# Refining a nanobody against a DUF2577 family protein

The target, a DUF2577 family protein from Ruminococcus: MSDASSIKALFQSLIPSQLSIITARVTSASPLKCVSCNNEKLQISSGSLIVPNHLKKHTETVNFFIDNKNYKDVKMTIDSSLKVNDIVLLLYLEQKSKFLVIGKGG

The starting nanobody, numbered sequentially along its chain: QVQLVESGGGLVQSGDSLRLSCTASGRDFGLFLMGWYRQAPGKRRELVADIFPDGDTNYADSVKGRFTISRDNTKDTVYLQMNSLKPEDTAVYYCNALRLRTMADYWGKGTQVTVSS

All structures and binding effects here are computer predictions rather than measurements.

## 1. Leu98 and Arg101

The first variant puts tryptophan in place of Leu98 and histidine in place of Arg101, both in the binder's CDR3 loop. It is predicted to bind far worse than the starting design. Leu98 only grazes target Asn39, but Arg101 rests against target Leu19 and forms a salt bridge with target Glu94. Histidine, shorter and mostly neutral, would struggle to keep that bridge, although the variant has no reliable pose and either swap could be responsible.

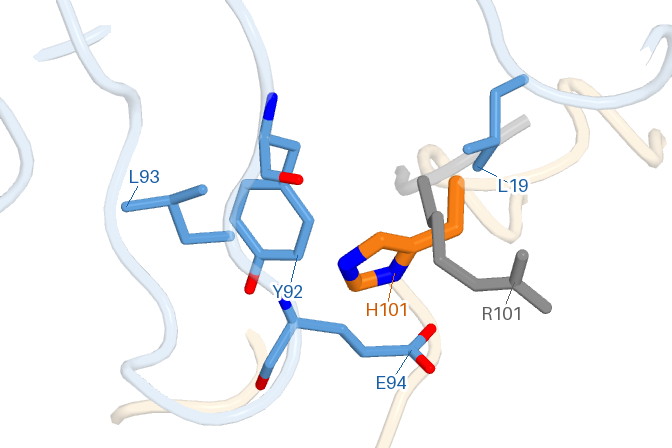
Histidine (orange) in place of Arg101 (gray), laid onto the earlier pose, with target Leu19, Tyr92, Leu93 and Glu94 in blue. In every panel, a dashed line is a polar contact in that particular model; the text follows the consensus of the predictions, so the two can differ.

## 2. Leu98

With proline in place of Leu98 alone, predicted affinity is much lower. The leucine's faint contact with target Asn39 hardly explains this, and no dependable complex emerges. Proline removes a backbone NH and restricts the chain, so it may distort the base of CDR3.

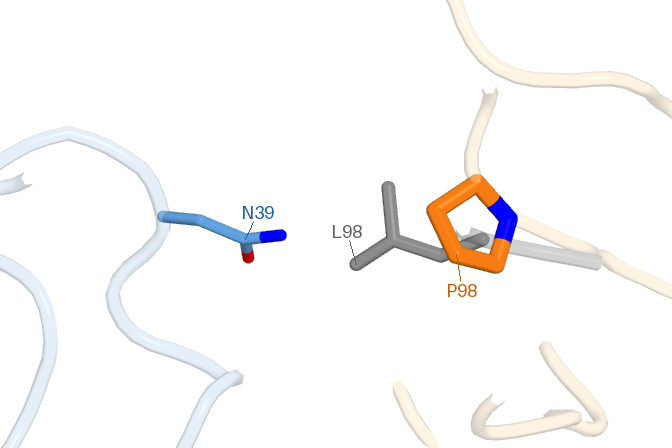
Proline in place of Leu98, laid onto the earlier pose beside target Asn39.

## 3. Pro53

Phenylalanine in place of Pro53, in CDR2, has a strongly negative predicted effect. The proline lies just within reach of target Tyr92 and Ser97, while the variant cannot be placed with confidence. The loop may need proline's rigidity or lack room for a larger side chain.

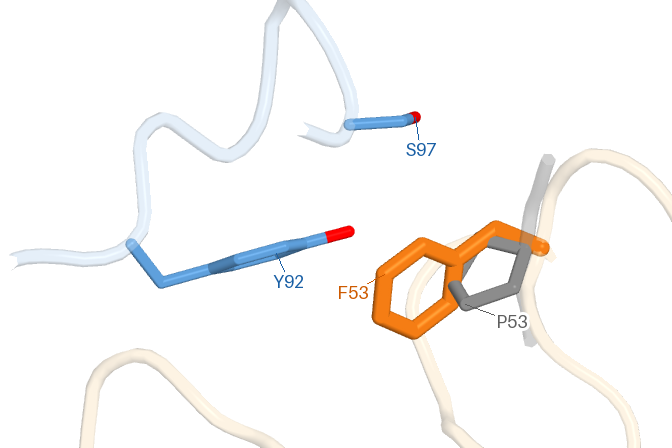
Phenylalanine in place of Pro53, overlaid on the earlier pose near target Tyr92 and Ser97.

## 4. Leu100

A variant with aspartate in place of Leu100, in CDR3, is predicted to bind far more weakly. The leucine sits on a hydrophobic patch formed by target Leu42, Tyr92 and Phe99. The new pose is uncertain, but burying a carboxylate there would probably strip away its water with little in return.

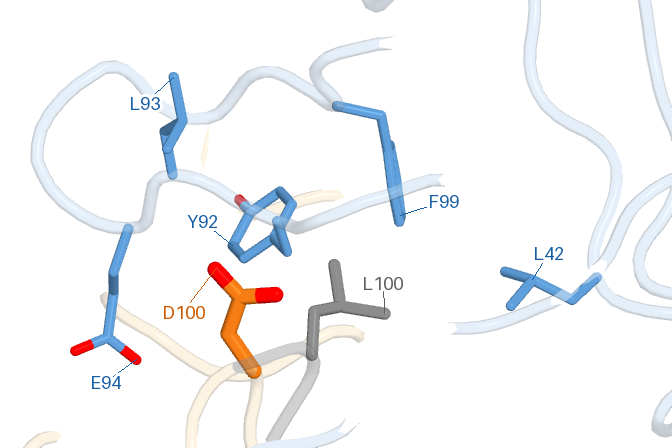
Aspartate in place of Leu100, overlaid on the earlier pose by target Leu42, Tyr92 and Phe99.

## 5. Leu33

Arginine in place of Leu33, in CDR1, is predicted to bind better. Where leucine only brushes target Leu42, arginine lies against it, and binder Leu98 gains contact with the same residue. Arginine's long hydrocarbon stem plausibly supplies reach while its charged tip stays in polar surroundings. This variant becomes the current lead.

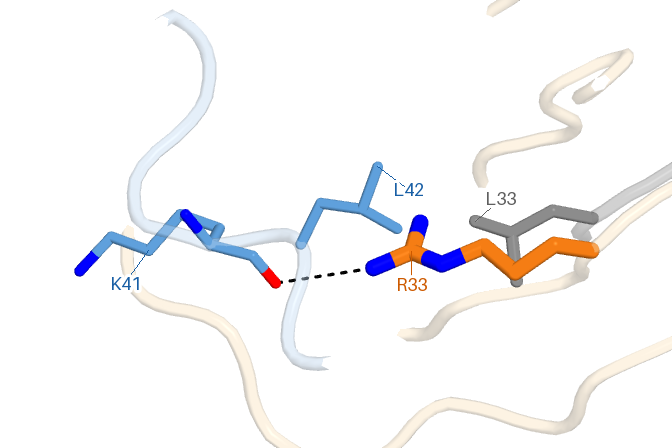
Arginine in place of Leu33, with target Lys41 and Leu42.

## 6. Leu100

With threonine in place of Leu100, predicted affinity is far lower than for the current lead. No trustworthy pose is found. Threonine is uncharged, but it is shorter and more polar than leucine, so it probably covers target Leu42, Tyr92 and Phe99 poorly.

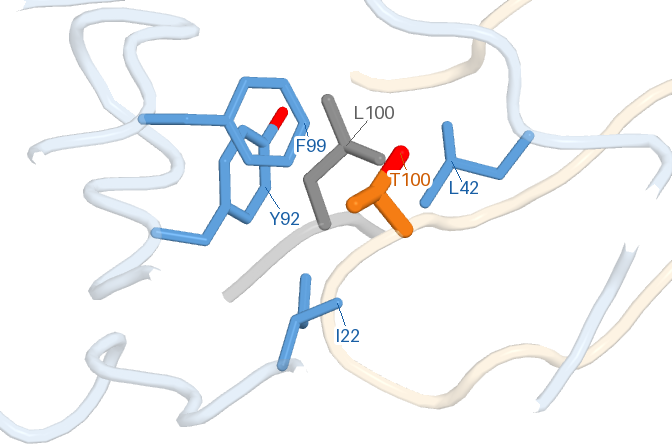
Threonine in place of Leu100, with target Ile22, Leu42, Tyr92 and Phe99.

## 7. Asp56 and Leu100

This variant combines valine in place of Asp56, in CDR2, with proline in place of Leu100. The predicted effect is positive. Proline keeps leucine's contacts with target Leu42, Tyr92 and Phe99, suggesting that a compact nonpolar ring suits the patch. Valine settles against target Gly47, whereas the aspartate only skims target Ser45 and Ser48.

The surrounding interface shifts too. Binder Phe52 gains target Phe99, and binder Pro53 and Asp54 meet target Ser97. In exchange, binder Arg33 and Leu47 lose their packing against target Leu42 and Lys41, respectively, and binder Asn58 loses its hydrogen bond to the backbone of target Gln43. Neither swap can be credited alone, and both join Arg33 in the current lead.

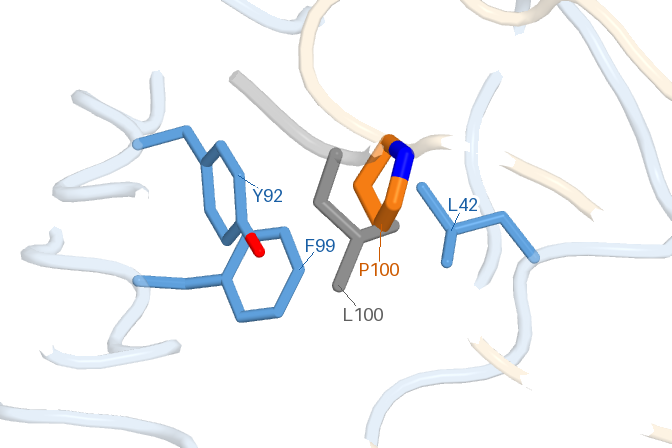
Proline in place of Leu100, with target Leu42, Tyr92 and Phe99.

## 8. Leu98 and Arg99

Tyrosine in place of Leu98 and leucine in place of Arg99 give a variant predicted to bind much worse. In the current lead, Leu98 nestles against target Lys41 and Leu42, and Arg99 forms a salt bridge with target Glu94. Leucine cannot supply that charge, and tyrosine may fit poorly, but the variant's pose is too uncertain to confirm either explanation.

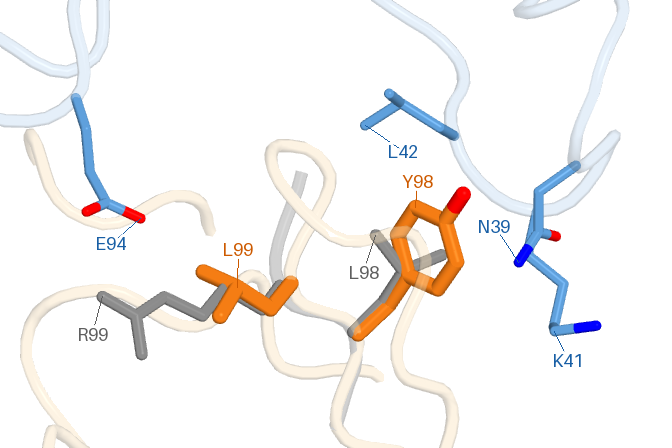
Tyrosine in place of Leu98 and leucine in place of Arg99, laid onto the earlier pose with target Asn39, Lys41, Leu42 and Glu94.

## 9. Leu31 and Arg33

CDR1 receives isoleucine in place of Leu31 and glutamine in place of Arg33. Predicted affinity is lower. The local contacts survive: isoleucine still meets target Glu94, and glutamine keeps arginine's hydrogen bond to the backbone of target Lys41.

Elsewhere, binder Pro53 and Asp54 lose target Ser97 and binder Pro100 loses target Phe99, while binder Phe52 gains target Tyr92 and Ser97. The cost may therefore come indirectly, through how the loops sit.

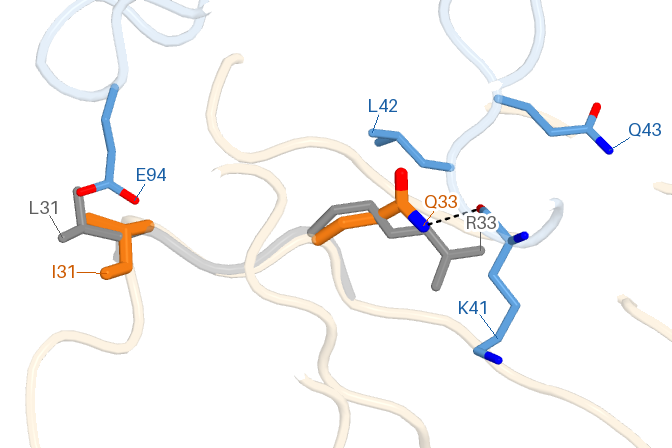
Glutamine in place of Arg33 and isoleucine in place of Leu31, with target Lys41, Leu42, Gln43 and Glu94.

## 10. Leu98 and Pro100

With valine in place of Leu98 and phenylalanine in place of Pro100, the nanobody is predicted to bind far more weakly. Phenylalanine covers the hydrophobic patch and also reaches target Ile22, but the shorter valine loses target Lys41 and scarcely reaches target Leu42. Among other shifts, binder Phe52 leaves target Leu42 and binder Arg101 leaves target Tyr92. Wider contact at one position evidently need not improve the whole interface.

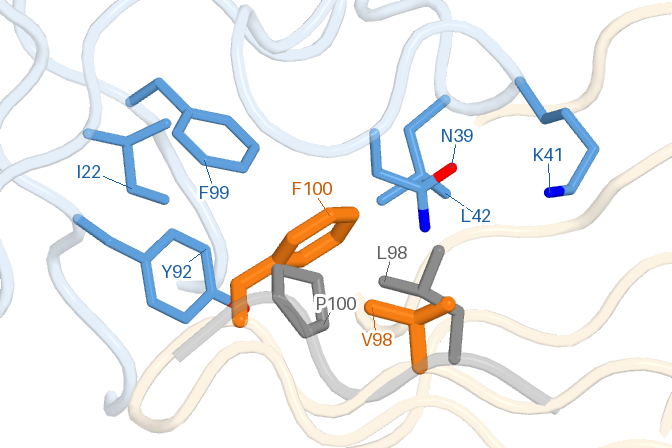
Phenylalanine in place of Pro100 and valine in place of Leu98, with target Ile22, Lys41, Leu42, Tyr92 and Phe99.

## 11. Asn58 and Pro100

Glutamine in place of Asn58, in CDR2, comes with methionine in place of Pro100. The predicted effect is strongly negative. Glutamine turns a marginal contact with target Gln43 into a hydrogen bond to its backbone. However, methionine misses target Leu42, and binder Phe52 and Arg101 lose their packing against target Phe99 and Glu94, respectively. One possibility is that flexible methionine holds the loop less well than proline.

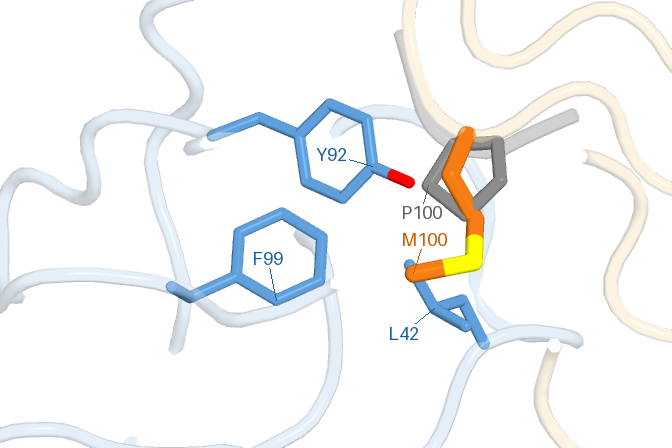
Methionine in place of Pro100, with target Leu42, Tyr92 and Phe99.

## 12. Leu98 and Pro100

Lysine in place of Leu98, together with glycine in place of Pro100, gives much lower predicted affinity. Both original residues cover target Leu42, and no convincing pose forms without them. Glycine leaves no side chain for the hydrophobic patch, while the new lysine may be repelled by target Lys41.

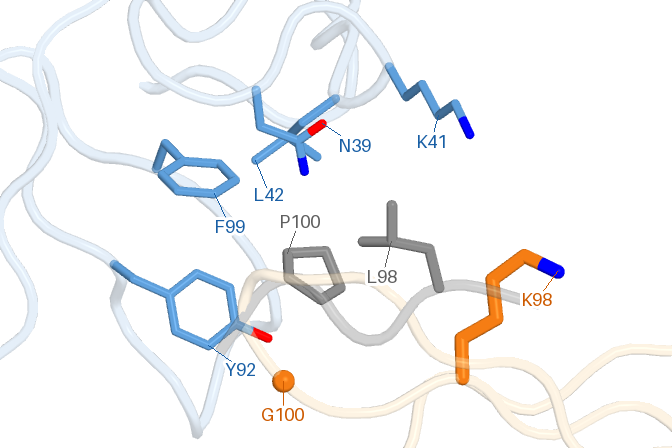
Glycine in place of Pro100 and lysine in place of Leu98, with target Lys41, Leu42, Tyr92 and Phe99.

## 13. Asn96 and Arg99

Here CDR3 carries proline in place of Asn96 and tyrosine in place of Arg99. The variant is predicted to bind far worse, and its placement is unresolved. Asn96 makes only glancing contact with target Lys41, so any harm from proline more likely involves the backbone. Tyrosine cannot reproduce the arginine's salt bridge to target Glu94.

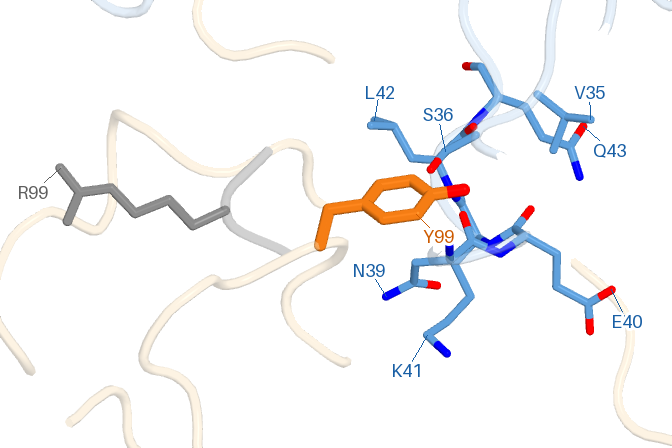
Tyrosine in place of Arg99, laid onto the earlier pose, with target residues including Asn39, Glu40, Lys41 and Leu42.

## 14. Asn96 and Arg101

For valine in place of Asn96 and glycine in place of Arg101, the predicted effect is large and negative. Arg101 lies against target Tyr92 and pairs with target Glu94. Glycine can do neither and may loosen the loop. The variant lacks a credible pose, and the valine could also contribute.

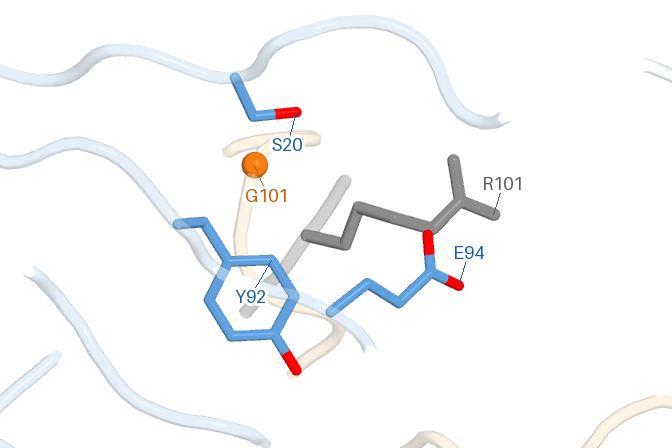
Glycine in place of Arg101, with target Ser20, Tyr92 and Glu94.

## 15. Pro53 and Val56

With leucine in place of Pro53 and isoleucine in place of Val56, the design is predicted to bind more weakly. Isoleucine preserves the contact with target Gly47, but leucine only brushes target Ser97, where proline fits closely. Binder Asp54 loses both that serine and its salt bridge to target Lys98, and binder Asp105 loses a hydrogen bond to target Asn39. Despite new packing elsewhere, CDR2 seems less well seated.

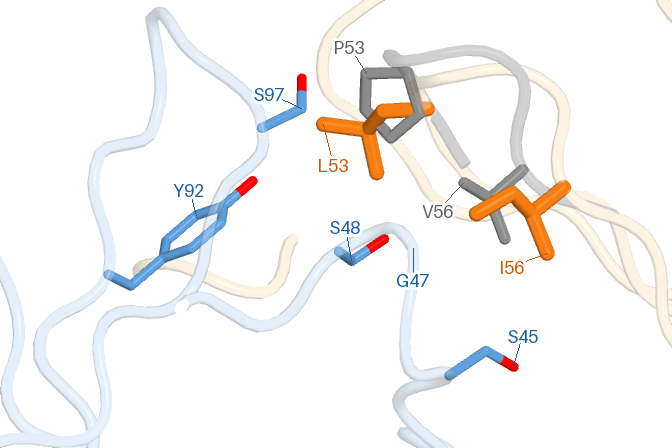
Isoleucine in place of Val56 and leucine in place of Pro53, with target Gly47, Tyr92 and Ser97.

## 16. Phe52

A single CDR2 swap, isoleucine in place of Phe52, leaves predicted affinity far lower. The aromatic ring spans target Leu42 and Phe99, whereas isoleucine merely skims target Ser48. Binder Pro100 also loses target Phe99, and binder Met103 and Asp105 lose their hydrogen bonds to target Asn39. The ring appears both to cover the patch and to help position CDR3.

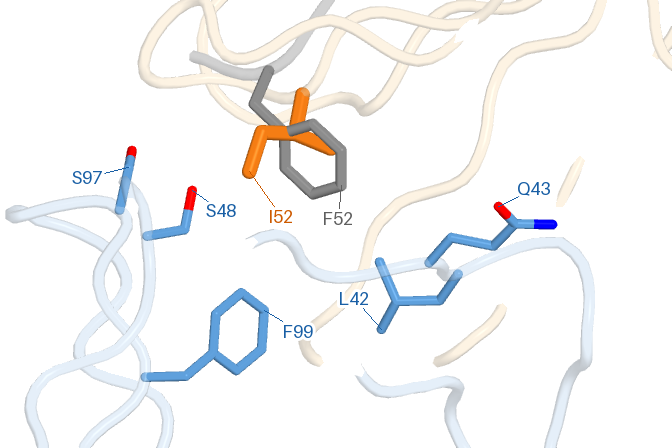
Isoleucine in place of Phe52, with target Leu42, Ser48 and Phe99.

## 17. Asp50 and Leu98

A variant with serine in place of Asp50, in CDR2, and phenylalanine in place of Leu98 is predicted to bind much worse. Neither residue at position 50 contacts the target consistently. Phenylalanine keeps target Leu42 but trades target Lys41 for Asn39. Binder Tyr37, Pro100 and Met103 lose target Lys41, Phe99 and Ile22, respectively. The ring may displace its neighbours, though an internal role for Asp50 cannot be excluded.

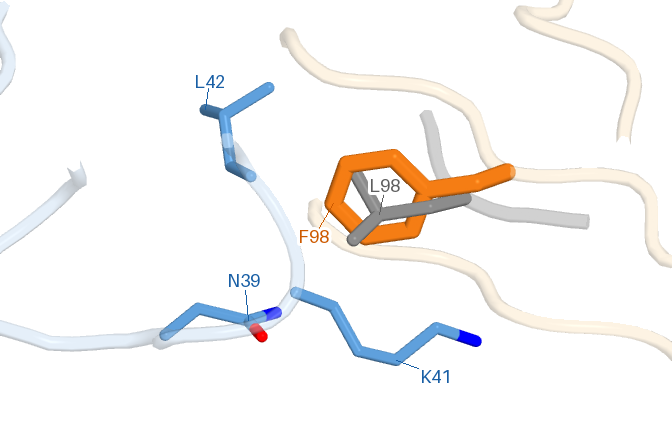
Phenylalanine in place of Leu98, with target Asn39, Lys41 and Leu42.

## What the predictions favor

The best design is variant 7, carrying Arg33, Val56 and Pro100. It is predicted to bind far more tightly than the starting nanobody, with moderate confidence in the modelled interface.

Its sequence: QVQLVESGGGLVQSGDSLRLSCTASGRDFGLFRMGWYRQAPGKRRELVADIFPDGVTNYADSVKGRFTISRDNTKDTVYLQMNSLKPEDTAVYYCNALRPRTMADYWGKGTQVTVSS

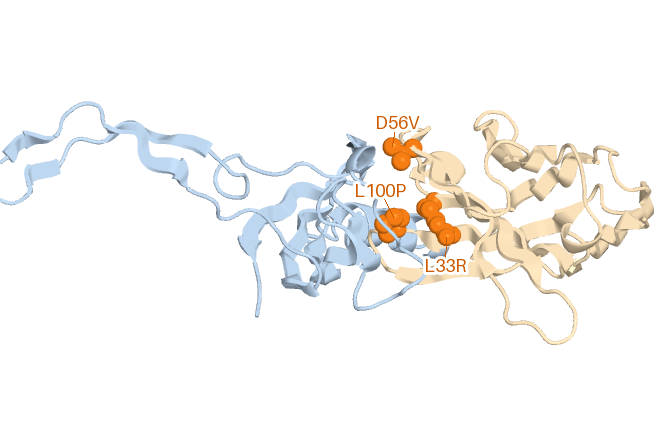
The final complex, with the target pale blue, the binder pale orange and the side chains that differ from the start as orange spheres.

The predictions favor closely fitted nonpolar cover for target Leu42, Tyr92 and Phe99. The binder provides it with an aromatic ring at 52, leucine at 98 and proline at 100, where leucine also serves. Nearby, binder Pro53 and Val56 fit against target Ser97 and Gly47, although the benefit of Val56 is seen only together with Pro100.

Around this patch, the favored design matches the target's charges. Binder Arg99 and Arg101 pair with target Glu94, binder Asp54 with target Lys98, and binder Asp105 with target Lys41. Arginine is favored at binder position 33, where it reaches the backbone of target Lys41.

The clearest swaps to avoid, each tested alone, are aspartate or threonine at 100, isoleucine at 52, phenylalanine at 53 and proline at 98. With less certainty, the paired swaps also argue against removing either CDR3 arginine, resizing Leu98, or putting glycine or a bulky side chain in place of Pro100.